# Fitting a nanobody to the strands of SsrA-binding protein

The site on SsrA-binding protein from Myxococcia poses a problem of mixed chemistry. Its strands and a neighboring helix place hydrophobic side chains close to acidic and basic ones, so a binder has to cover greasy surface without stranding charged groups away from water.

Target sequence: MATPRPADGFKLISENRRASMRYTVDEVIEVGIVLTGAEVKSLRAGKMELGDTYAMVLNGQLTLINAYIAPYKYATGPKVEEKRARRLLAHRAEIDRIDGKVSQKGLTLIALRAYFKDSKVKIELGLAHAKDGADRRQEIKRREGDREARAAIKRRMH

Starting nanobody: QVQLVESGGGLVQAGDSLTLSCAASGRTLSSSAMGWFRQHPGKEREFVASIRSSGGDTYYADSVKGRFTISRDDVKNMVYLQMNSLKPEDTAVYYCAALRYNVTPGRRDYIEYWGQGTQVTVSS

Modelled complex:
Amino acid sequence: MATPRPADGFKLISENRRASMRYTVDEVIEVGIVLTGAEVKSLRAGKMELGDTYAMVLNGQLTLINAYIAPYKYATGPKVEEKRARRLLAHRAEIDRIDGKVSQKGLTLIALRAYFKDSKVKIELGLAHAKDGADRRQEIKRREGDREARAAIKRRMH
Amino acid sequence: QVQLVESGGGLVQAGDSLTLSCAASGRTLSSSAMGWFRQHPGKEREFVASIRSSGGDTYYADSVKGRFTISRDDVKNMVYLQMNSLKPEDTAVYYCAALRYNVTPGRRDYIEYWGQGTQVTVSS
Repeated sequence: MATPRPADGFKLISENRRASMRYTVDEVIEVGIVLTGAEVKSLRAGKMELGDTYAMVLNGQLTLINAYIAPYKYATGPKVEEKRARRLLAHRAEIDRIDGKVSQKGLTLIALRAYFKDSKVKIELGLAHAKDGADRRQEIKRREGDREARAAIKRRMH
Repeated sequence: QVQLVESGGGLVQAGDSLTLSCAASGRTLSSSAMGWFRQHPGKEREFVASIRSSGGDTYYADSVKGRFTISRDDVKNMVYLQMNSLKPEDTAVYYCAALRYNVTPGRRDYIEYWGQGTQVTVSS
């Protein structure tokens, strides 16, 4: 019998080490992510930072905000934005469930880890709330930024 | 520098009860799930019980359901395992564990800290 080797399809890219210090994480969800080919190449070299990364639902799409991926060195033309918003991939029912919970009191989706799984990039999200008052003030500032991001995206539609 | 220290193990007779305690130091673990694992001689550690924070849900391995009860006291930073109706097959080293997140049990890659273990021996 060939036992599957758990590590064969898994390679950690980045981990948000601050998450457990700042948040209580009540639920963990694995999602896919839409990346350019250049971004995937950067991630193979581990060039990702998740420190202030979070997710939100925008117009029915789960979206990753503030994730840094280093530019790929062979890109030509205008600079690619390192922290551009990126679409996440999950089933509709899961997105709707998450959206309902994030709309509930004080909850946010933070990025916990990024990794390759079977040659695809996955993002591990945490449904979380802040642990103390200083973290609450930072969380409030993020939510104000979320409202501004939603408004900016809405203005750009049509 | 989190430390988990188990106590309350020992030698008991089949049918007896025993309470294990786990004292956490170095930080408050009230926002994390806590659990108990055990290791039988010659085998790998297996899940026994876990408890989530904040009025938390509890989870048990099938082999201990109805006999074992996990609880926590976040003011004292303590976790307990009440073990009733003990059987010889409960003989093991019992380990307290702290998870990084307040999540459901069974994810060993989320275990952040282990205790040193306490021996429980149940004679027939």

All structures and binding effects described here are computed, not measured. Numbering runs sequentially along each chain and follows no antibody scheme. Each round is compared with the baseline, the best design up to that point.

At the start, most contacts come from the binder's third variable loop, CDR3. Its Tyr101 rests against target Ser20, Val25 and Leu112, while its Asn102 pairs backbone to backbone with Val25. Binder Arg100 and Asp109 form salt bridges with target Glu15 and Arg113, respectively.

## Round 1: Phe101, Tyr109 and Tyr112

Adding tyrosine 101 to phenylalanine, aspartate 109 to tyrosine and glutamate 112 to tyrosine, all in CDR3, should make predicted binding much weaker. The variant has no reliable placement on the target. It gives up the hydroxyl of binder Tyr101 and the charge that pairs Asp109 with target Arg113, while binder Glu112 has no stable contact to lose. Their effects cannot be separated, and the baseline stays.

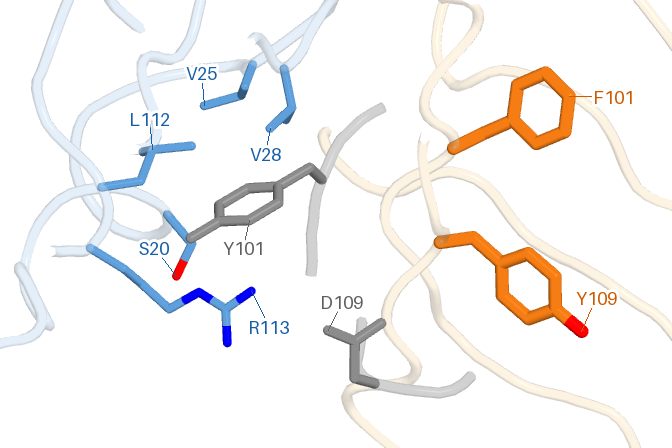
Aspartate 109 to tyrosine and tyrosine 101 to phenylalanine are overlaid on the earlier pose near target Val25, Leu112 and Arg113, with old side chains gray, new ones orange and target residues blue. Each close-up shows one of several predicted models, with close polar atoms joined by dashes; the text goes by what most predictions agree on, which may be fewer bonds.

## Round 2: Leu52, Asp102 and Ser107

Introduced into the binder, arginine 52 to leucine, asparagine 102 to aspartate and arginine 107 to serine give a predicted affinity that is badly compromised. In the baseline, Arg52 in CDR2 and Asn102 in CDR3 both hydrogen-bond to target Asp26, and Arg107 in CDR3 has no regular partner. Removing two positive charges and adding a negative one may be unfavorable near that acid, but no dependable complex emerges to check this. The set is dropped.

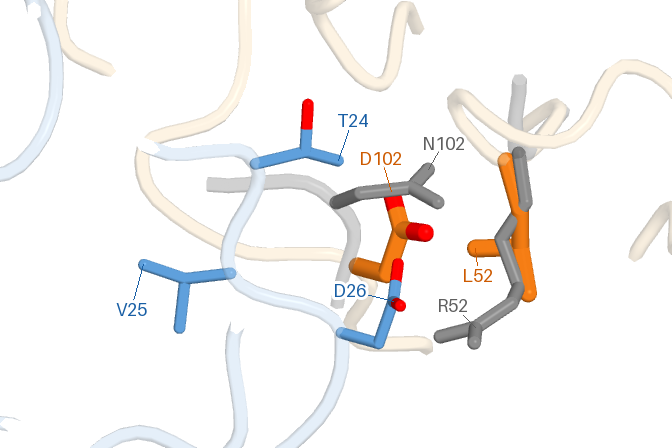
Asparagine 102 to aspartate and arginine 52 to leucine are overlaid on the earlier pose beside target Thr24, Val25 and Asp26.

## Round 3: Asp102, Ile103 and Lys105

With asparagine 102 to aspartate, valine 103 to isoleucine and proline 105 to lysine, predicted binding improves. All three CDR3 substitutions enter the baseline.

The binder shifts on the site. Its Asp102 keeps the backbone pairing with target Val25 and trades the Asp26 hydrogen bond for a salt bridge with target Lys131, also reaching Ser20 and Thr24. Binder Ile103 lies against target Val25, Asp26 and Glu27, which the smaller valine only grazes, while binder Lys105 finds no lasting partner.

Elsewhere, binder Ser31 loses its hydrogen bond to target Lys131 and settles against Ser20 and Met21. Binder Arg52 moves its hydrogen bond to target Thr24, and binder Arg100 loses its bridge to target Glu15. The new charge pair and fuller packing plausibly outweigh the losses, though no single substitution can take the credit.

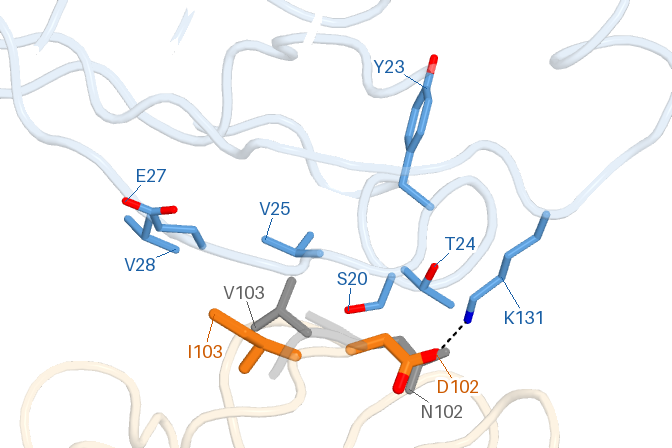
Asparagine 102 to aspartate and valine 103 to isoleucine appear near target Thr24, Val25, Glu27 and Lys131, with the old binder overlaid on the new pose.

## Round 4: Phe54 and Phe101

Serine 54 to phenylalanine with tyrosine 101 to phenylalanine is likely a major setback for modelled binding. Binder Tyr101 now hydrogen-bonds to target Arg113 and Glu124, which a phenylalanine side chain cannot do. In CDR2, Ser54 sits against target Lys131, where a large ring may not fit. Either change could explain why the variant finds no convincing position, and neither is kept.

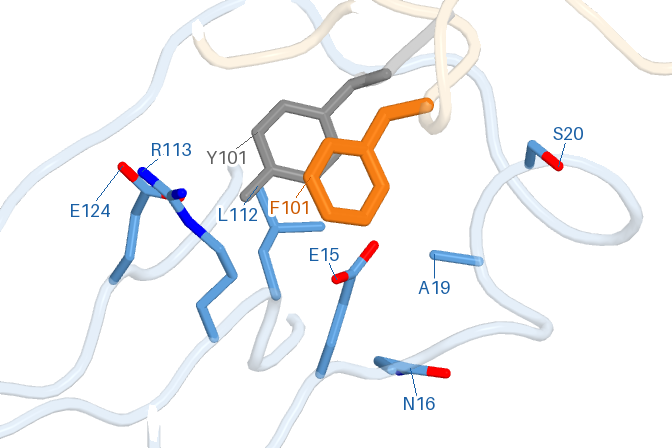
Tyrosine 101 to phenylalanine is shown with target Ser20, Leu112, Arg113 and Glu124.

## Round 5: Lys100, Thr103 and Lys113

Adding arginine 100 to lysine, isoleucine 103 to threonine and tyrosine 113 to lysine should weaken predicted binding sharply. In the baseline CDR3, Arg100 lies against target Arg113 despite their like charges, Ile103 covers target Val25, and the binder's own Tyr113 has no consistent contact. Lysine lacks arginine's flat, stackable end, and threonine offers less hydrophobic surface than isoleucine, so packing may suffer twice. The new arrangement is uncertain, and the baseline stands.

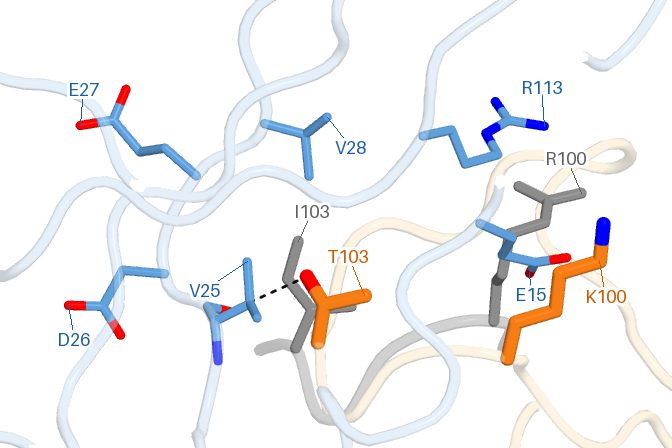
Arginine 100 to lysine and isoleucine 103 to threonine are shown with target Glu15, Val25, Asp26 and Arg113.

## Round 6: Thr101 and Thr103

Introduced together, tyrosine 101 to threonine and isoleucine 103 to threonine greatly reduce the computed affinity. Both binder residues normally press on target Val25, and the tyrosine extends to target Val28, Leu112, Arg113 and Glu124. Two short polar side chains probably cannot span that surface. The variant cannot be placed reliably and is set aside.

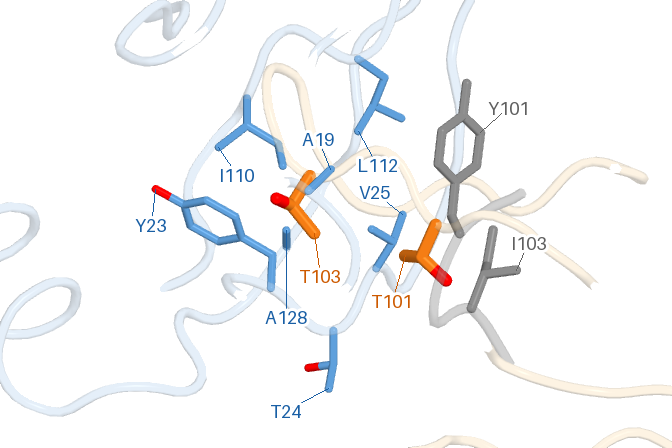
Tyrosine 101 to threonine and isoleucine 103 to threonine are overlaid on the earlier pose near target Tyr23, Val25 and Leu112.

## Round 7: Gln100 and Gln113

In the case of arginine 100 to glutamine and tyrosine 113 to glutamine, predicted binding suffers heavily. A neutral residue at binder position 100 might be expected to ease repulsion from target Arg113, yet no trustworthy complex results. The arginine's packing may be worth more than its charge costs, or binder Tyr113 may support the loop without steadily touching the target. Both original residues stay.

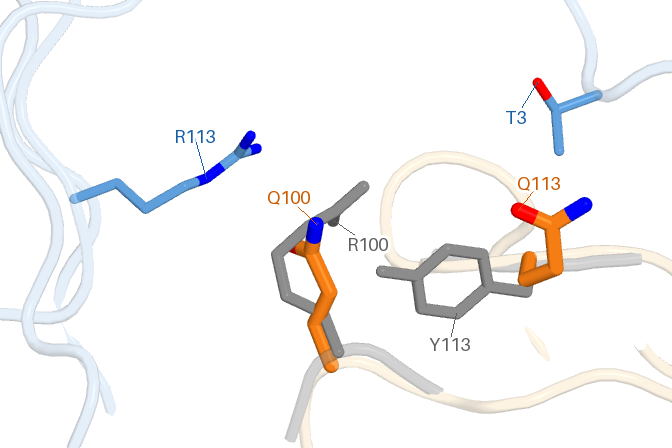
Arginine 100 to glutamine and tyrosine 113 to glutamine are overlaid on the earlier pose with target Thr3 and Arg113.

## Round 8: Ser107 and Val111

Arginine 107 to serine with isoleucine 111 to valine is likely an improvement in computed binding, and both join the baseline. Neither CDR3 position holds a stable target contact before or after. Binder Ser31 gains a hydrogen bond to target Lys131 involving the backbone, but the contacts offer no direct explanation for the result.

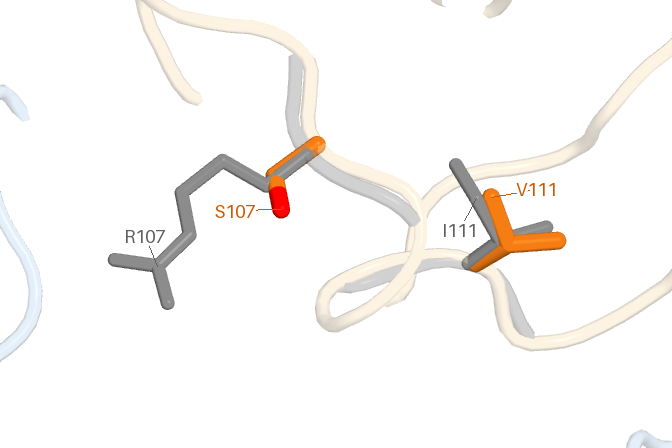
Isoleucine 111 to valine and arginine 107 to serine are shown with no target residue near enough to draw.

## Round 9: Gly54, Ser102 and Arg113

Adding serine 54 to glycine, aspartate 102 to serine and tyrosine 113 to arginine is expected to make binding far weaker. Binder Ser54 only brushes target Thr24 and Lys131, as binder Tyr113 does target Ala2. Losing the salt bridge from binder Asp102 to Lys131 is therefore the most obvious suspect, although the variant's placement is too uncertain to confirm it. The baseline is unchanged.

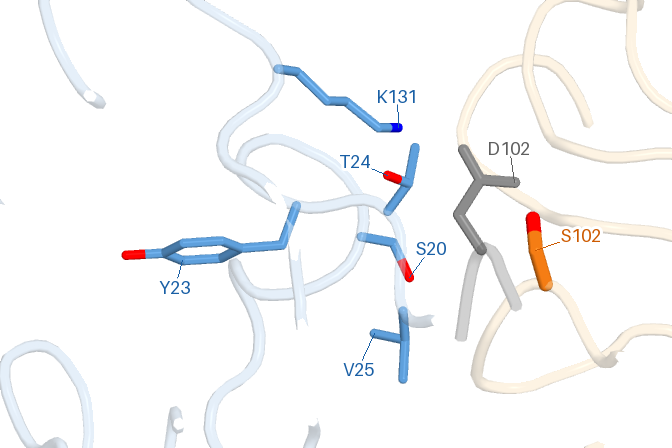
Aspartate 102 to serine is overlaid on the earlier pose beside target Thr24, Val25 and Lys131.

## Round 10: Gln100, Gln102 and Met111

Introduced into CDR3, arginine 100 to glutamine, aspartate 102 to glutamine and valine 111 to methionine leave predicted affinity severely compromised. Glutamine at 102 has no charge to pair with target Lys131, and the arginine that leans on target Arg113 also goes. Binder Val111 has no regular target contact. The lost interactions may explain why no clear binding mode appears, and nothing carries forward.

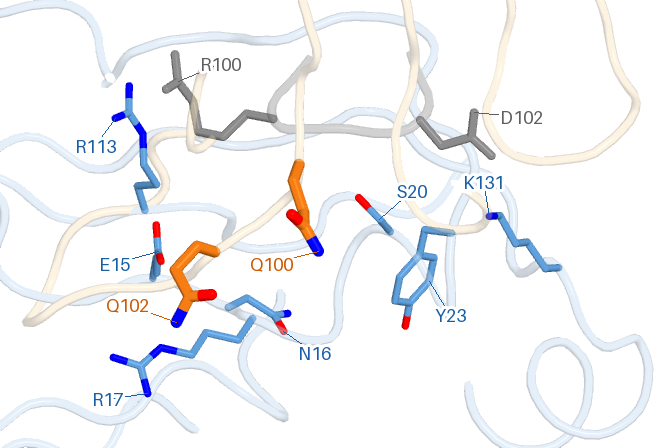
Aspartate 102 to glutamine and arginine 100 to glutamine are overlaid on the earlier pose near target Ser20, Arg113 and Lys131.

## Round 11: Lys31 and Thr32

As for serine 31 to lysine and serine 32 to threonine, modelled binding suffers. These CDR1 residues face the target's helix. Binder Lys31 keeps contact with target Met21 but loses Ser20, and binder Thr32 merely skims Ser20 where serine makes a hydrogen bond. Small side chains seem to fit this spot better, and both serines remain.

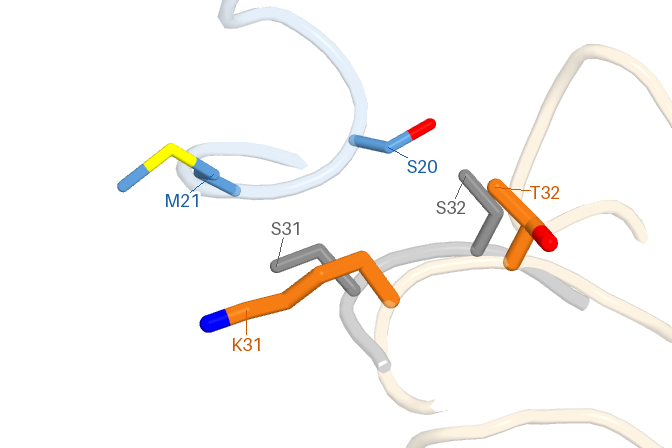
Serine 31 to lysine and serine 32 to threonine are shown beside target Ser20 and Met21.

## Round 12: Leu52 and Phe99

Arginine 52 to leucine with leucine 99 to phenylalanine is likely a gain in predicted affinity, and the pair enters the baseline. In CDR2, Leu52 gives up a salt bridge with target Asp26 and a hydrogen bond with Thr24, which it now hardly reaches. Its neighbor Ser53 gains a hydrogen bond to target Lys131. Position 99 in CDR3 has no steady partner either way, so the contacts explain the gain poorly.

The baseline now holds all three substitutions from round 2, which suggests that their effect depends on the surrounding sequence.

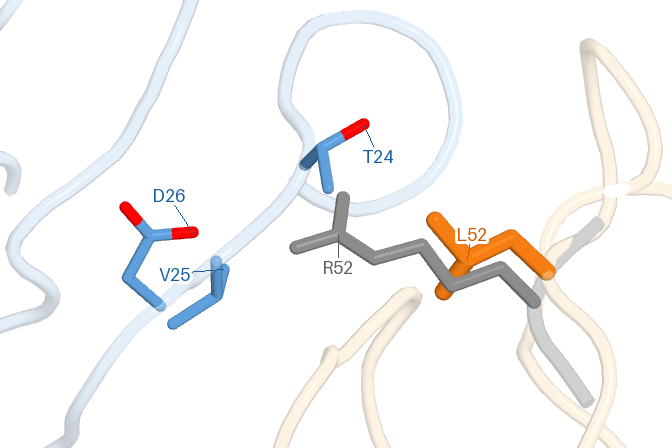
Arginine 52 to leucine is shown with target Thr24, Val25 and Asp26.

## Round 13: Thr101 and Ser110

Adding tyrosine 101 to threonine and tyrosine 110 to serine should make computed binding much weaker. Both CDR3 rings rest on target Val28, and Tyr101 also hydrogen-bonds to target Arg113 and Glu124. The replacements keep hydroxyl groups but probably lack the reach and surface to stand in for the rings. No credible complex forms in the model, and the tyrosines stay.

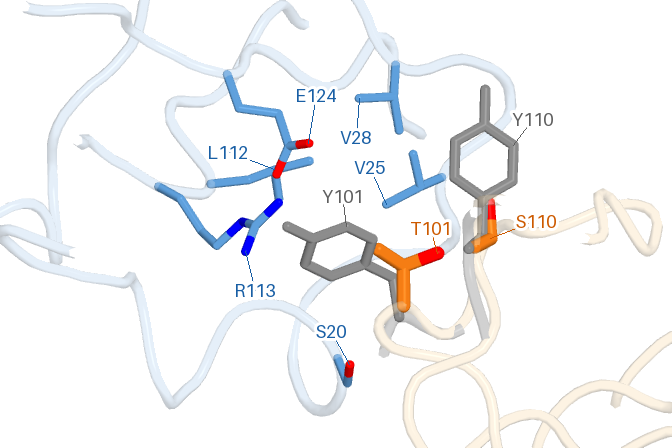
Tyrosine 101 to threonine and tyrosine 110 to serine are overlaid on the earlier pose near target Val28, Leu112, Arg113 and Glu124.

## Round 14: Leu103 and Gln110

Introduced into the binder, isoleucine 103 to leucine and tyrosine 110 to glutamine give a lower predicted affinity. In CDR3, Leu103 still meets target Val25 and Gln110 still meets target Val28, while Thr104 even gains a hydrogen bond to target Asp26. The contacts alone do not explain the decline, though a differently branched side chain or a polar amide may cover these valines less well. The baseline holds.

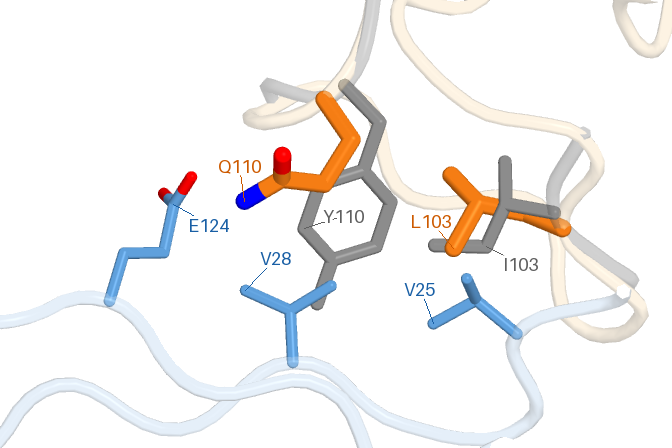
Isoleucine 103 to leucine and tyrosine 110 to glutamine are shown with target Val25, Val28 and Glu124.

## Round 15: Val101 and Leu113

With tyrosine 101 to valine and tyrosine 113 to leucine, predicted binding suffers greatly. The binder shifts, and its Val101 touches only target Val25, abandoning Val28, Leu112 and the hydrogen bonds to Arg113 and Glu124. Binder position 113 has no stable contact in either form. A new salt bridge from binder Arg100 to target Glu124 apparently cannot compensate, and neither substitution is kept.

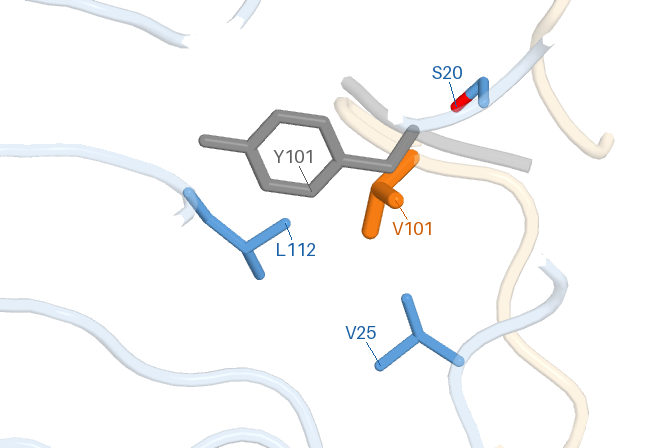
Tyrosine 101 to valine appears near target Ser20, Val25 and Leu112, with the old binder overlaid on the new pose.

## The substitutions carried forward

The best design is the baseline from round 12, which differs from the start by Leu52, Phe99, Asp102, Ile103, Lys105, Ser107 and Val111. It is predicted to bind far better than the starting nanobody, with moderate confidence in the modelled interface.

Final sequence: QVQLVESGGGLVQAGDSLTLSCAASGRTLSSSAMGWFRQHPGKEREFVASILSSGGDTYYADSVKGRFTISRDDVKNMVYLQMNSLKPEDTAVYYCAAFRYDITKGSRDYVEYWGQGTQVTVSS

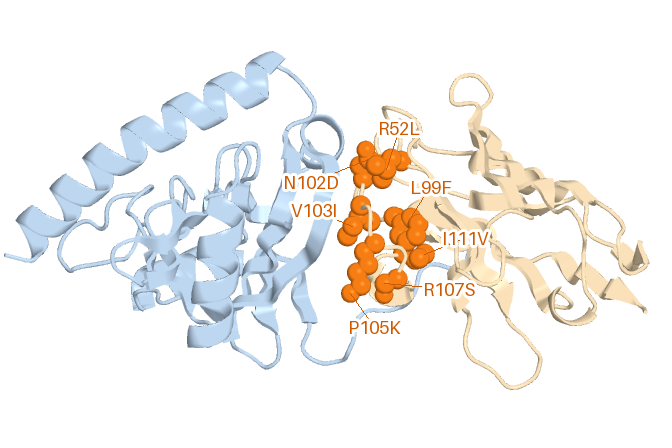
The whole final complex shows the target in pale blue and the binder in pale orange, with side chains that differ from the start as orange spheres.

## What this target wants from a binder

The predictions favor a CDR3 that pairs its backbone with target Val25, through binder positions 102 and 104, and matches the mixed chemistry around it. Tyrosine at 101 offers both a ring for target Val28 and Leu112 and hydrogen bonding for Arg113 and Glu124. Aspartate at 102 supplies a countercharge for target Lys131. Isoleucine at 103 and tyrosine at 110 cover target Val25 and Val28, and arginine at 100 lies against target Arg113 despite the shared charge.

Outside CDR3, the models favor small polar residues, with binder Ser31 and Ser32 by the helix and Ser53 by target Lys131. They do not require a salt bridge to target Asp26.

The predictions disfavor designs that strip the ring or hydroxyl from binder Tyr101, neutralize Asp102, replace Arg100, put a polar residue at 103, remove the ring at 110 or enlarge the two CDR1 serines. Every substitution is tested alongside others, so these preferences are inferences from combinations and may change with the rest of the sequence.